Side-chain replacements in a minibinder against ribosome-binding factor A

The target is ribosome-binding factor A from Bacteroidota: MYTKRQNKVSRMLQKEMALIFQSSGLSIRKEIMITVSLVRVSPDLSIAKVYLSIFAVGLEPLSSAAMEIKETALKEVNRHTIELRKKLAARVRNQLKAVPQIKFFLDDSIDYDENIENLINLK

The starting binder has 63 residues: MSKELKRRFEEAMSAITNAIYALNIIGANNGELYKEILKAMKDLAMTLYKVKKLEEKAEALSQ

The predicted pose of the binder on its target:
């Protein structure tokens, strides 16, 4: 399904976004780690789906409190989309003519999205 | 608890945190392994939680 160019761009954006989050001020709630599990770009390279793994340090994983923190963190990331895209553009400006629009998701949706793609593309 | 013990707890938690971030970059370069790497990162996140709980216990015992 994915072209060689889509895969190359997806891997590049995954690496650069991971580095941005590792050093980002979004850890202002210092008990939260945001990592990038996967990036998928559209065939025309106009949109990148960024799947995040969010860890609430100090809370029991899978607890309702940890889930609430994950949802809150995703909302905060979405509020900073423009800033994050600007940081990404600065890091990849020598490699891409145009940076895709960025959409953030929790990693929980990766399998669902892949299953939908497989059903549409039934060989 | 002592300054040295606090430092050792912080050192342990930083090492686990750094391992999670390193695995994230490894996953970016090895996309076919993303599920296995994500599982390892989640296991490390559980370990980090447990170390945090041990730190809290050690602090409580020291009054």
């Amino acid at each position: 399904m994915y072209t060689k160019r889509q895969n190359k761009v997806s891997r590049m954006l995954q690496k650069e976004m991971a580095l941005i989050f590792q050093s980002s001020g979004l850890s202002i709630r210092k008990e939260i780690m945001i990592t990038v599990s996967l990036v998928r770009v559209s065939p025309d390279l106009s949109i990148a789906k960024v799947y995040l793994s969010i860890f609430a340090v100090g809370l029991e994983p899978l607890s309702s409190a940890a889930m609430e923190i994950k949802e809150t963190a995703l909302k905060e990331v979405n509020r900073h989309t423009i800033e994050l895209r600007k940081k990404l553009a600065a890091r990849v400006r020598n490699q891409l003519k145009a940076v895709p629009q960025i959409k953030f998701f929790l990693d929980d949706s990766i399998d669902y999205d892949e299953n939908i793609e497989n059903l549409i593309n039934l060989k | 608890m002592s300054k040295e013990l606090k430092r050792r707890f912080e050192e342990a938690m930083s090492a686990i945190t750094n391992a999670i971030y390193a695995l994230n970059i490894i996953g970016a370069n090895n996309g076919e392994l993303y599920k296995e790497i994500l599982k390892a990162m989640k296991d490390l996140a559980m370990t980090l939680y447990k170390v945090k709980k041990l730190e809290e216990k050690a602090e409580a015992l020291s009054q």

Two binder helices lie across the site. The first meets the target's strand residues M33, T35 and V36 and a helix bearing Q14, K15, L19 and Q22. The second covers target F55, the loop from V57 to P61 and an acidic stretch around I110. All structures and changes in binding described here come from computation, not experiment.

The first variant combines Y21->M with Y49->R and is predicted to destabilize the complex. In the starting design, Y21 rests on target Q22, M33 and T35, and Y49 lies along target G58 to P61. Losing these rings may be costly, but the variant cannot be placed reliably, and the starting design remains the current lead.

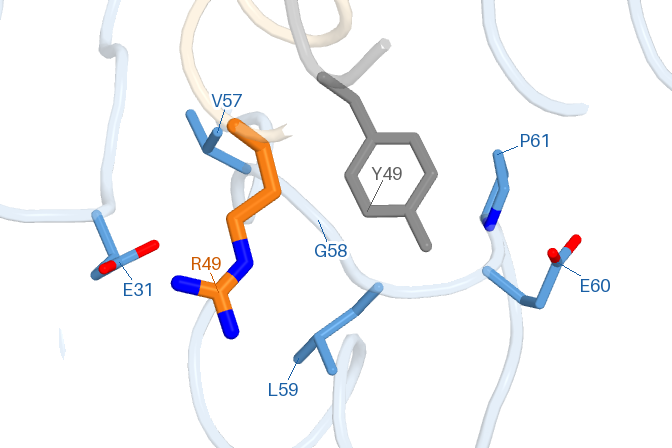
Y49->R beside target V57 to P61, with the old side chain gray, the new one orange and target residues blue. Dashes in these pictures mark polar contacts in a single prediction; the text goes by what most predictions agree on, which may be fewer bonds.

With A45->E, predicted affinity increases, and this variant becomes the current lead. Both side chains touch target F55. Nearby, binder K42 gains a hydrogen bond to target S53, K35 pairs with target E117 and L48 reaches F55, although Y34 leaves target I110. The benefit may therefore be indirect.

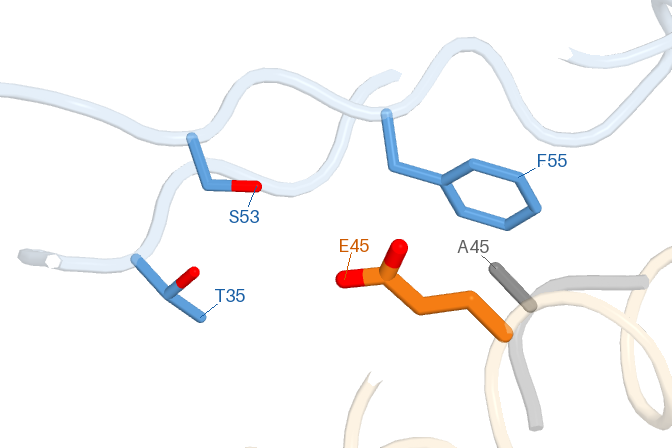
A45->E with target T35, S53 and F55.

Pairing N24->S with E45->Y gives a predicted loss. Binder N24 hydrogen bonds to the backbone of target V36, which the shorter serine only grazes. Tyrosine keeps the contact with target F55, but binder K42 loses its bond to target S53. Either replacement could be responsible.

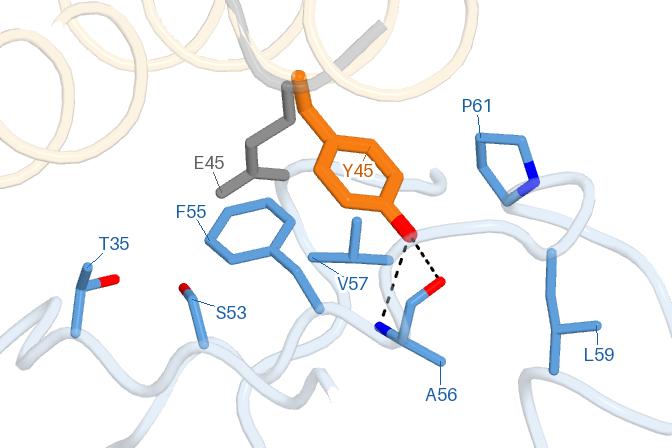
E45->Y with target T35, S53, F55 and P61.

Y21->F together with N24->H is predicted to be very harmful. One removes a hydroxyl from the ring lying on target Q22, M33 and T35, and the other exchanges the amide bonded to target V36 for a bulkier ring. No dependable arrangement emerges to show which matters.

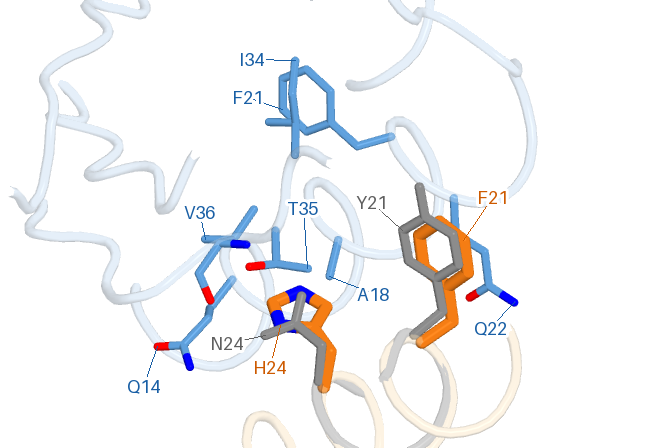
Y21->F and N24->H laid onto the earlier pose, near target A18, Q22, T35 and V36.

Predicted affinity falls sharply with A28->E and K52->R. Binder A28 sits against target Q14 and K15, and K52 against target V57. Glutamate might seem a good partner for K15, but there may be too little room for it; the variant's placement is too uncertain to tell.

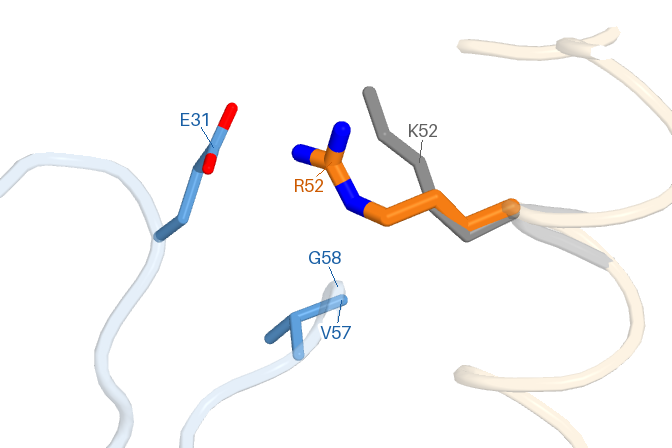
K52->R laid onto the earlier pose, near target E31, V57 and G58.

I25->V is predicted to be harmless, leaving affinity about level, and is not kept. Isoleucine touches target A18 and L19, whereas valine retains only L19, and binder K35 loses its salt bridge to target E117. A slightly smaller branched side chain apparently suffices.

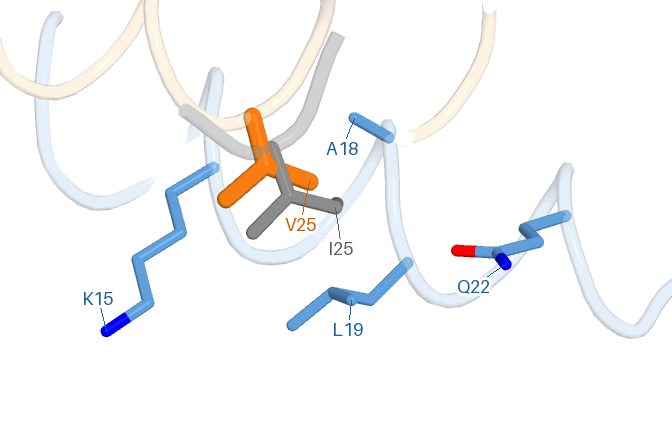
I25->V with target K15, A18, L19 and Q22.

A28->Q alone brings a large predicted loss. The new contacts cannot be modelled with confidence, but both longer side chains tried here accompany steep declines, suggesting that the space against target Q14 and K15 suits a small residue.

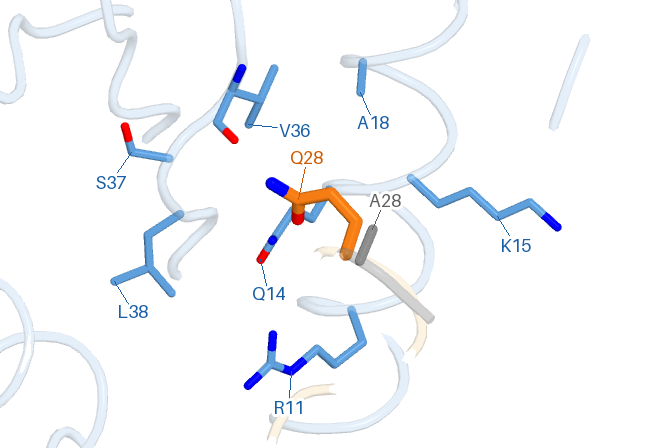
A28->Q laid onto the earlier pose, near target R11, Q14 and K15.

G27->L with Y34->A is predicted to stabilize the complex greatly, and both enter the current lead. Glycine only brushed target Q14, whereas leucine lies against target S37. Binder Y34 had touched S37 and bonded to its backbone, while alanine makes no lasting contact. The first helix thus takes over a contact from the second, and leucine may also favor the helix more than glycine does, though the two replacements cannot be credited separately.

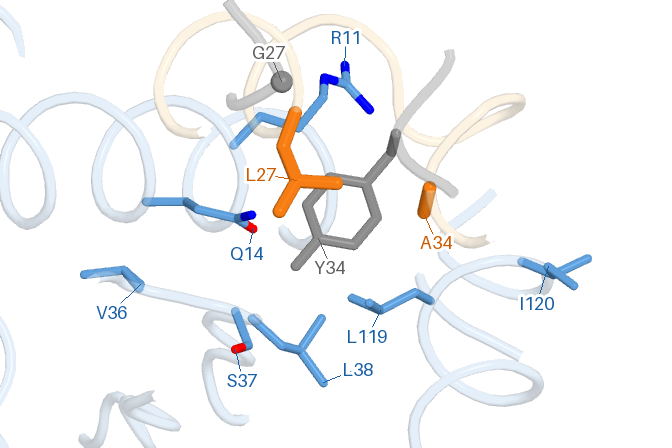
G27->L and Y34->A with target Q14, S37 and I120.

For N24->D with L48->Y, predicted affinity decreases steeply. Aspartate keeps the backbone bond to target V36 but packs less against it. Tyrosine touches target F55 and V57 as leucine did, while binder Y49 leaves target G58. These modest changes hardly explain the result, although partly burying a charge at position 24 could contribute.

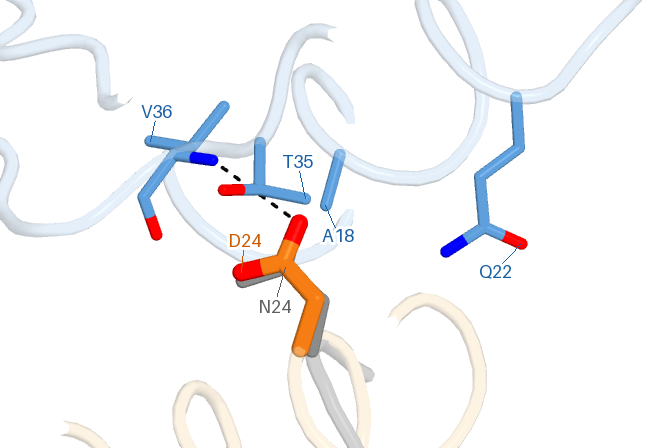
N24->D with target A18, Q22, T35 and V36.

Y21->S and L38->V are together predicted to destabilize the complex severely. Serine gives up target Q22 and T35 and scarcely reaches M33, while valine holds target S37 but loses I116. The binder shifts, and its I25 leaves target A18 and L19, suggesting that the larger side chains help seat it.

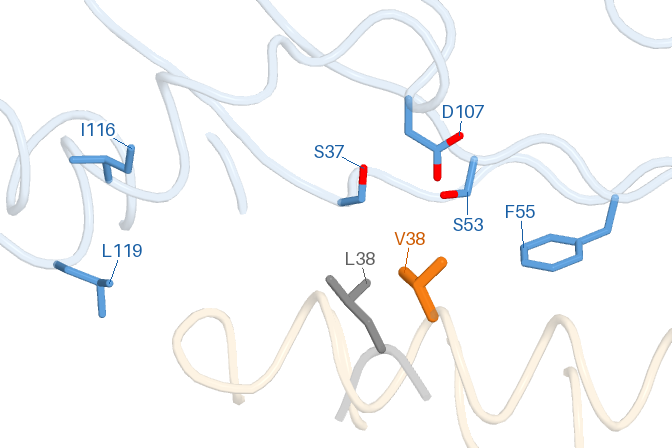
L38->V with target S37, F55 and I116.

G31->E with E45->K yields a predicted gain, and both are carried forward. In the binder's loop, a glycine with almost no contact becomes a glutamate that forms a salt bridge with target R11. K45 keeps target F55, adds I110 and hydrogen bonds to target T35 and S53, while binder K42 gains target I110 and D113. Lysine plausibly fits because its hydrocarbon stem can cover nonpolar surface while its tip reaches hydroxyls, but either replacement may supply the benefit.

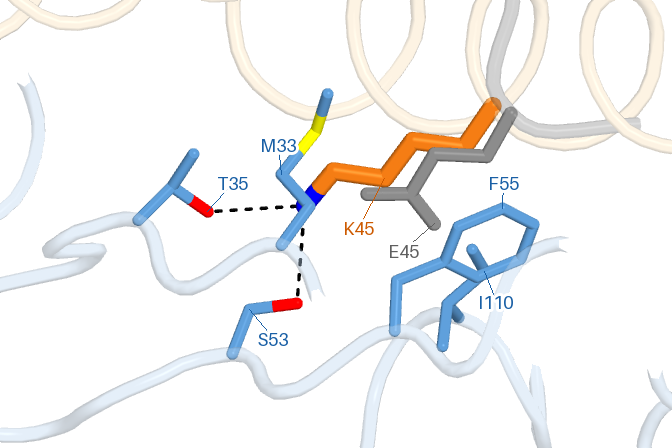
E45->K with target T35, S53, F55 and I110.

A large predicted loss follows Y21->I with A34->L. Isoleucine retains target Q22 but loses M33 and T35, while leucine settles against target I120. The added contact seems unable to make up for a flat ring covering the strand.

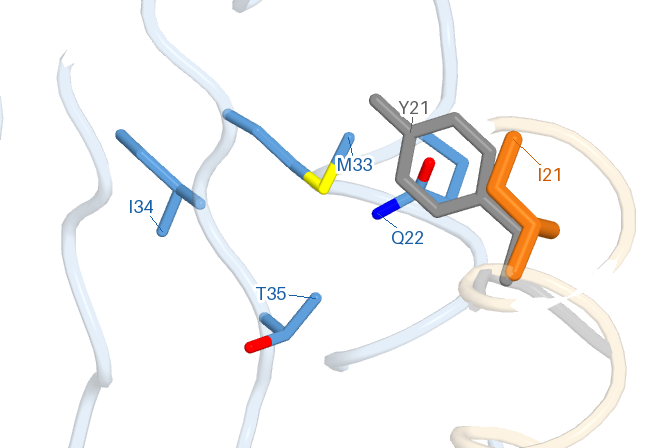
Y21->I with target Q22, M33 and T35.

I20->F with M46->Q is predicted to be strongly harmful. Phenylalanine extends beyond target M33 to T35, F55 and I110, while glutamine abandons target P61. Binder K45 loses both hydrogen bonds and approaches the like charge of target K70. The ring may be displacing that lysine, so extra contact need not mean a better fit.

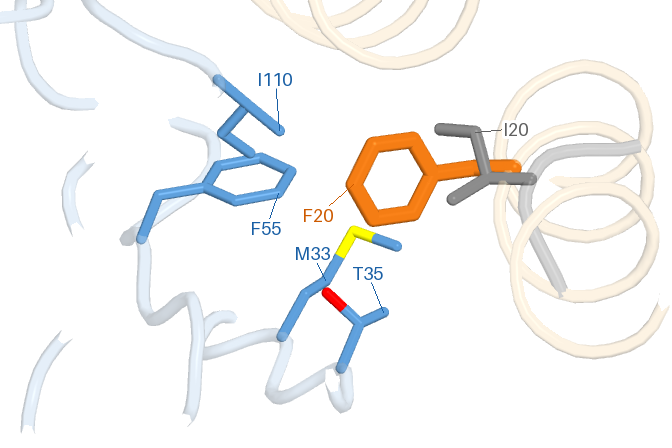
I20->F with target M33, T35, F55 and I110.

Predicted affinity decreases with I25->Y and K45->E. Tyrosine keeps target L19 but trades A18 for K15. Glutamate retains only target F55, and binder K42 loses target I110 and D113 while regaining S53. This is consistent with a preference for lysine at 45, without isolating it.

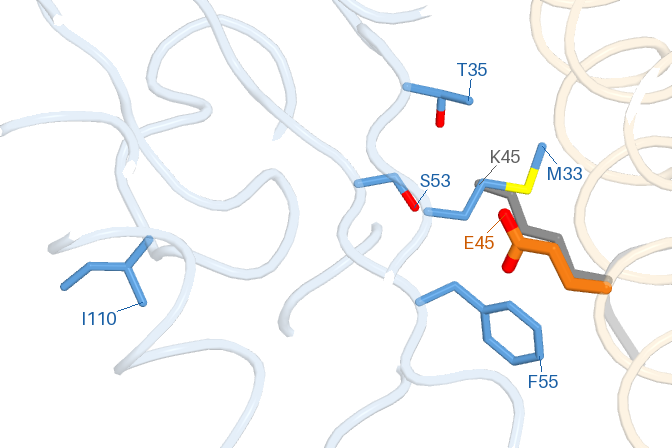
K45->E with target T35, S53, F55 and I110.

T17->V plus M41->I is predicted to destabilize the complex. Valine touches target M33 just as threonine did, but isoleucine loses methionine's contact with target T35 and only skims I110. The shorter reach at position 41 is the likelier cause.

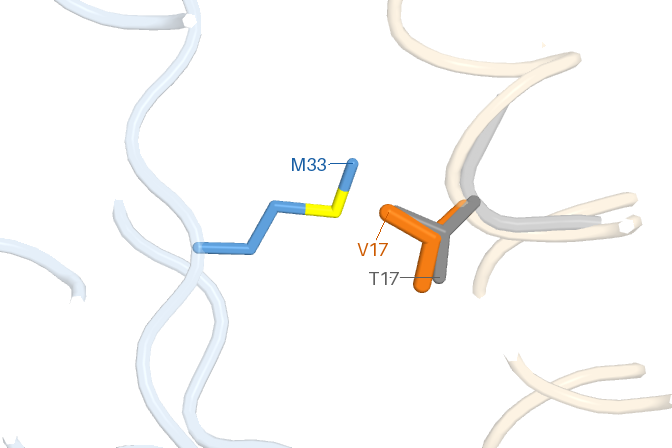
T17->V with target M33.

The variant carrying K45->Y and K52->R shows a predicted loss. Tyrosine still covers target F55 and I110 but lacks the bonds to target T35 and S53. Arginine preserves a salt bridge to target E31 while losing target V57. Each replacement thus does only part of what lysine did.

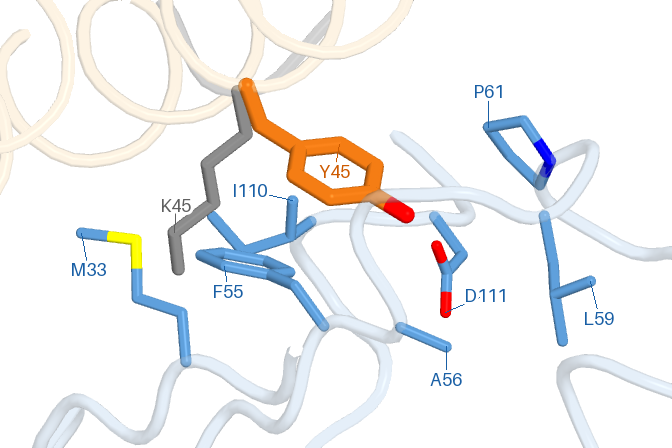
K45->Y with target M33, F55, P61 and I110.

N24->M with K42->Y is predicted to be harmful. Methionine fits against target A18, T35 and V36, but its side chain cannot donate the backbone hydrogen bond. Tyrosine finds no stable partner, forfeiting target I110 and the salt bridge to D113, and binder K35 parts from target E117. Added nonpolar contact apparently does not offset these losses.

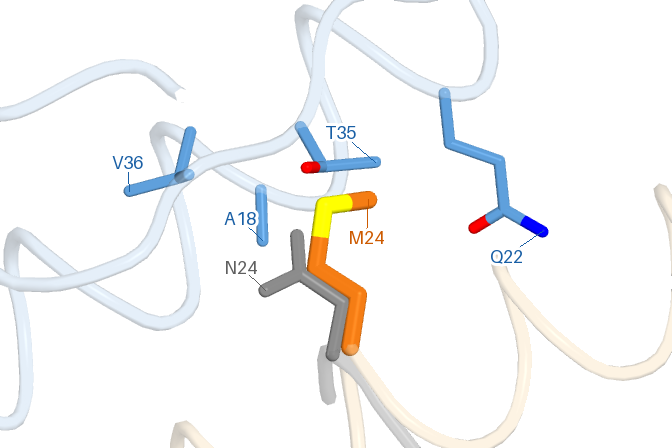
N24->M with target A18, Q22, T35 and V36.

Combining Y21->M with L38->R lowers predicted affinity. Methionine keeps the tyrosine's partners and adds target S27 and I28. Arginine exchanges packing against target S37 and I116 for a bond to the S37 backbone and a salt bridge to target E114. Binder K35 and K42 both lose their salt bridges, which may outweigh the additions.

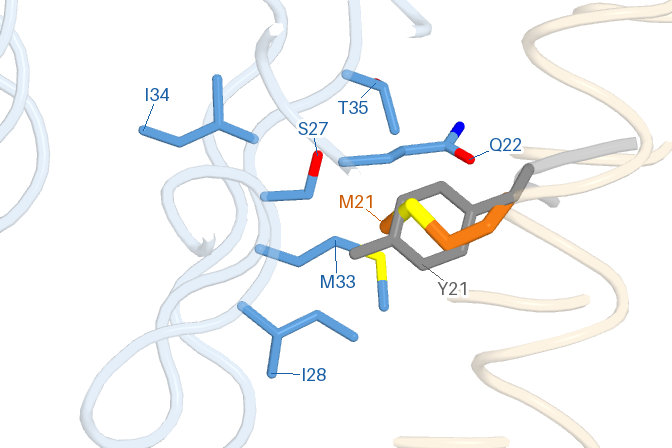
Y21->M with target Q22, S27, I28, M33 and T35.

I25->G with L38->R produces a large predicted loss. Glycine uncovers target A18 and L19 and may loosen the binder's helix. Arginine bonds to the backbone of target S37 and here keeps I116, but binder K35 again loses target E117 and I120. The steeper decline than in the previous variant hints that position 25 needs a side chain.

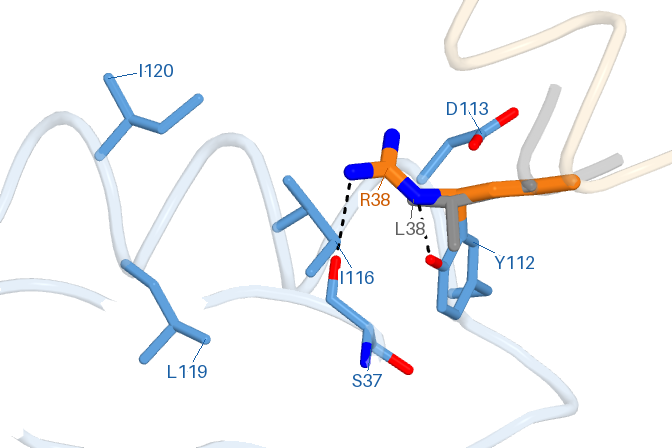
L38->R with target S37, D113, I116 and I120.

The best design carries G27->L, G31->E, Y34->A and A45->K, and is predicted to bind far more strongly than the start: MSKELKRRFEEAMSAITNAIYALNIILANNEELAKEILKAMKDLKMTLYKVKKLEEKAEALSQ

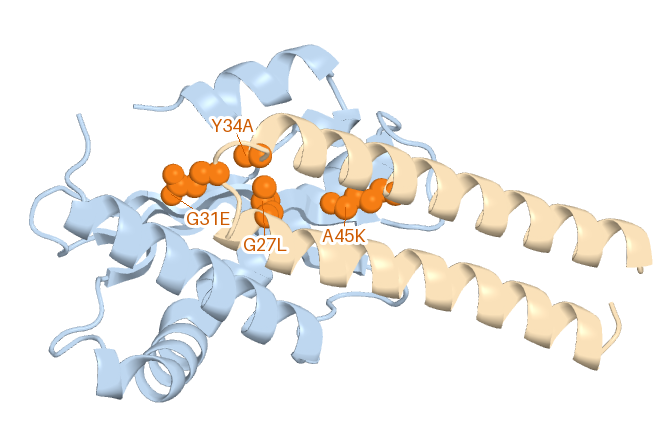
The final complex, with the target pale blue, the binder pale orange and side chains that differ from the start as orange spheres.

On the binder's first helix, the predictions favor tyrosine at 21 over target Q22, M33 and T35, asparagine at 24 for the backbone of target V36, isoleucine or valine at 25, and a small residue at 28. Leucine at 27 is favored jointly with alanine at 34, as is glutamate at 31, facing target R11, with lysine at 45, reaching target T35, S53 and F55. On the second helix, they favor keeping L38, M41, M46, L48 and Y49 for packing, and lysines at 35, 42 and 52 opposite target E117, D113 and E31. They argue against a long side chain at 28 and, less directly because the replacements came in pairs, against stripping the side chain at 21 or 25, replacing the amide at 24, adding a ring at 20 or 45, or placing arginine at 38.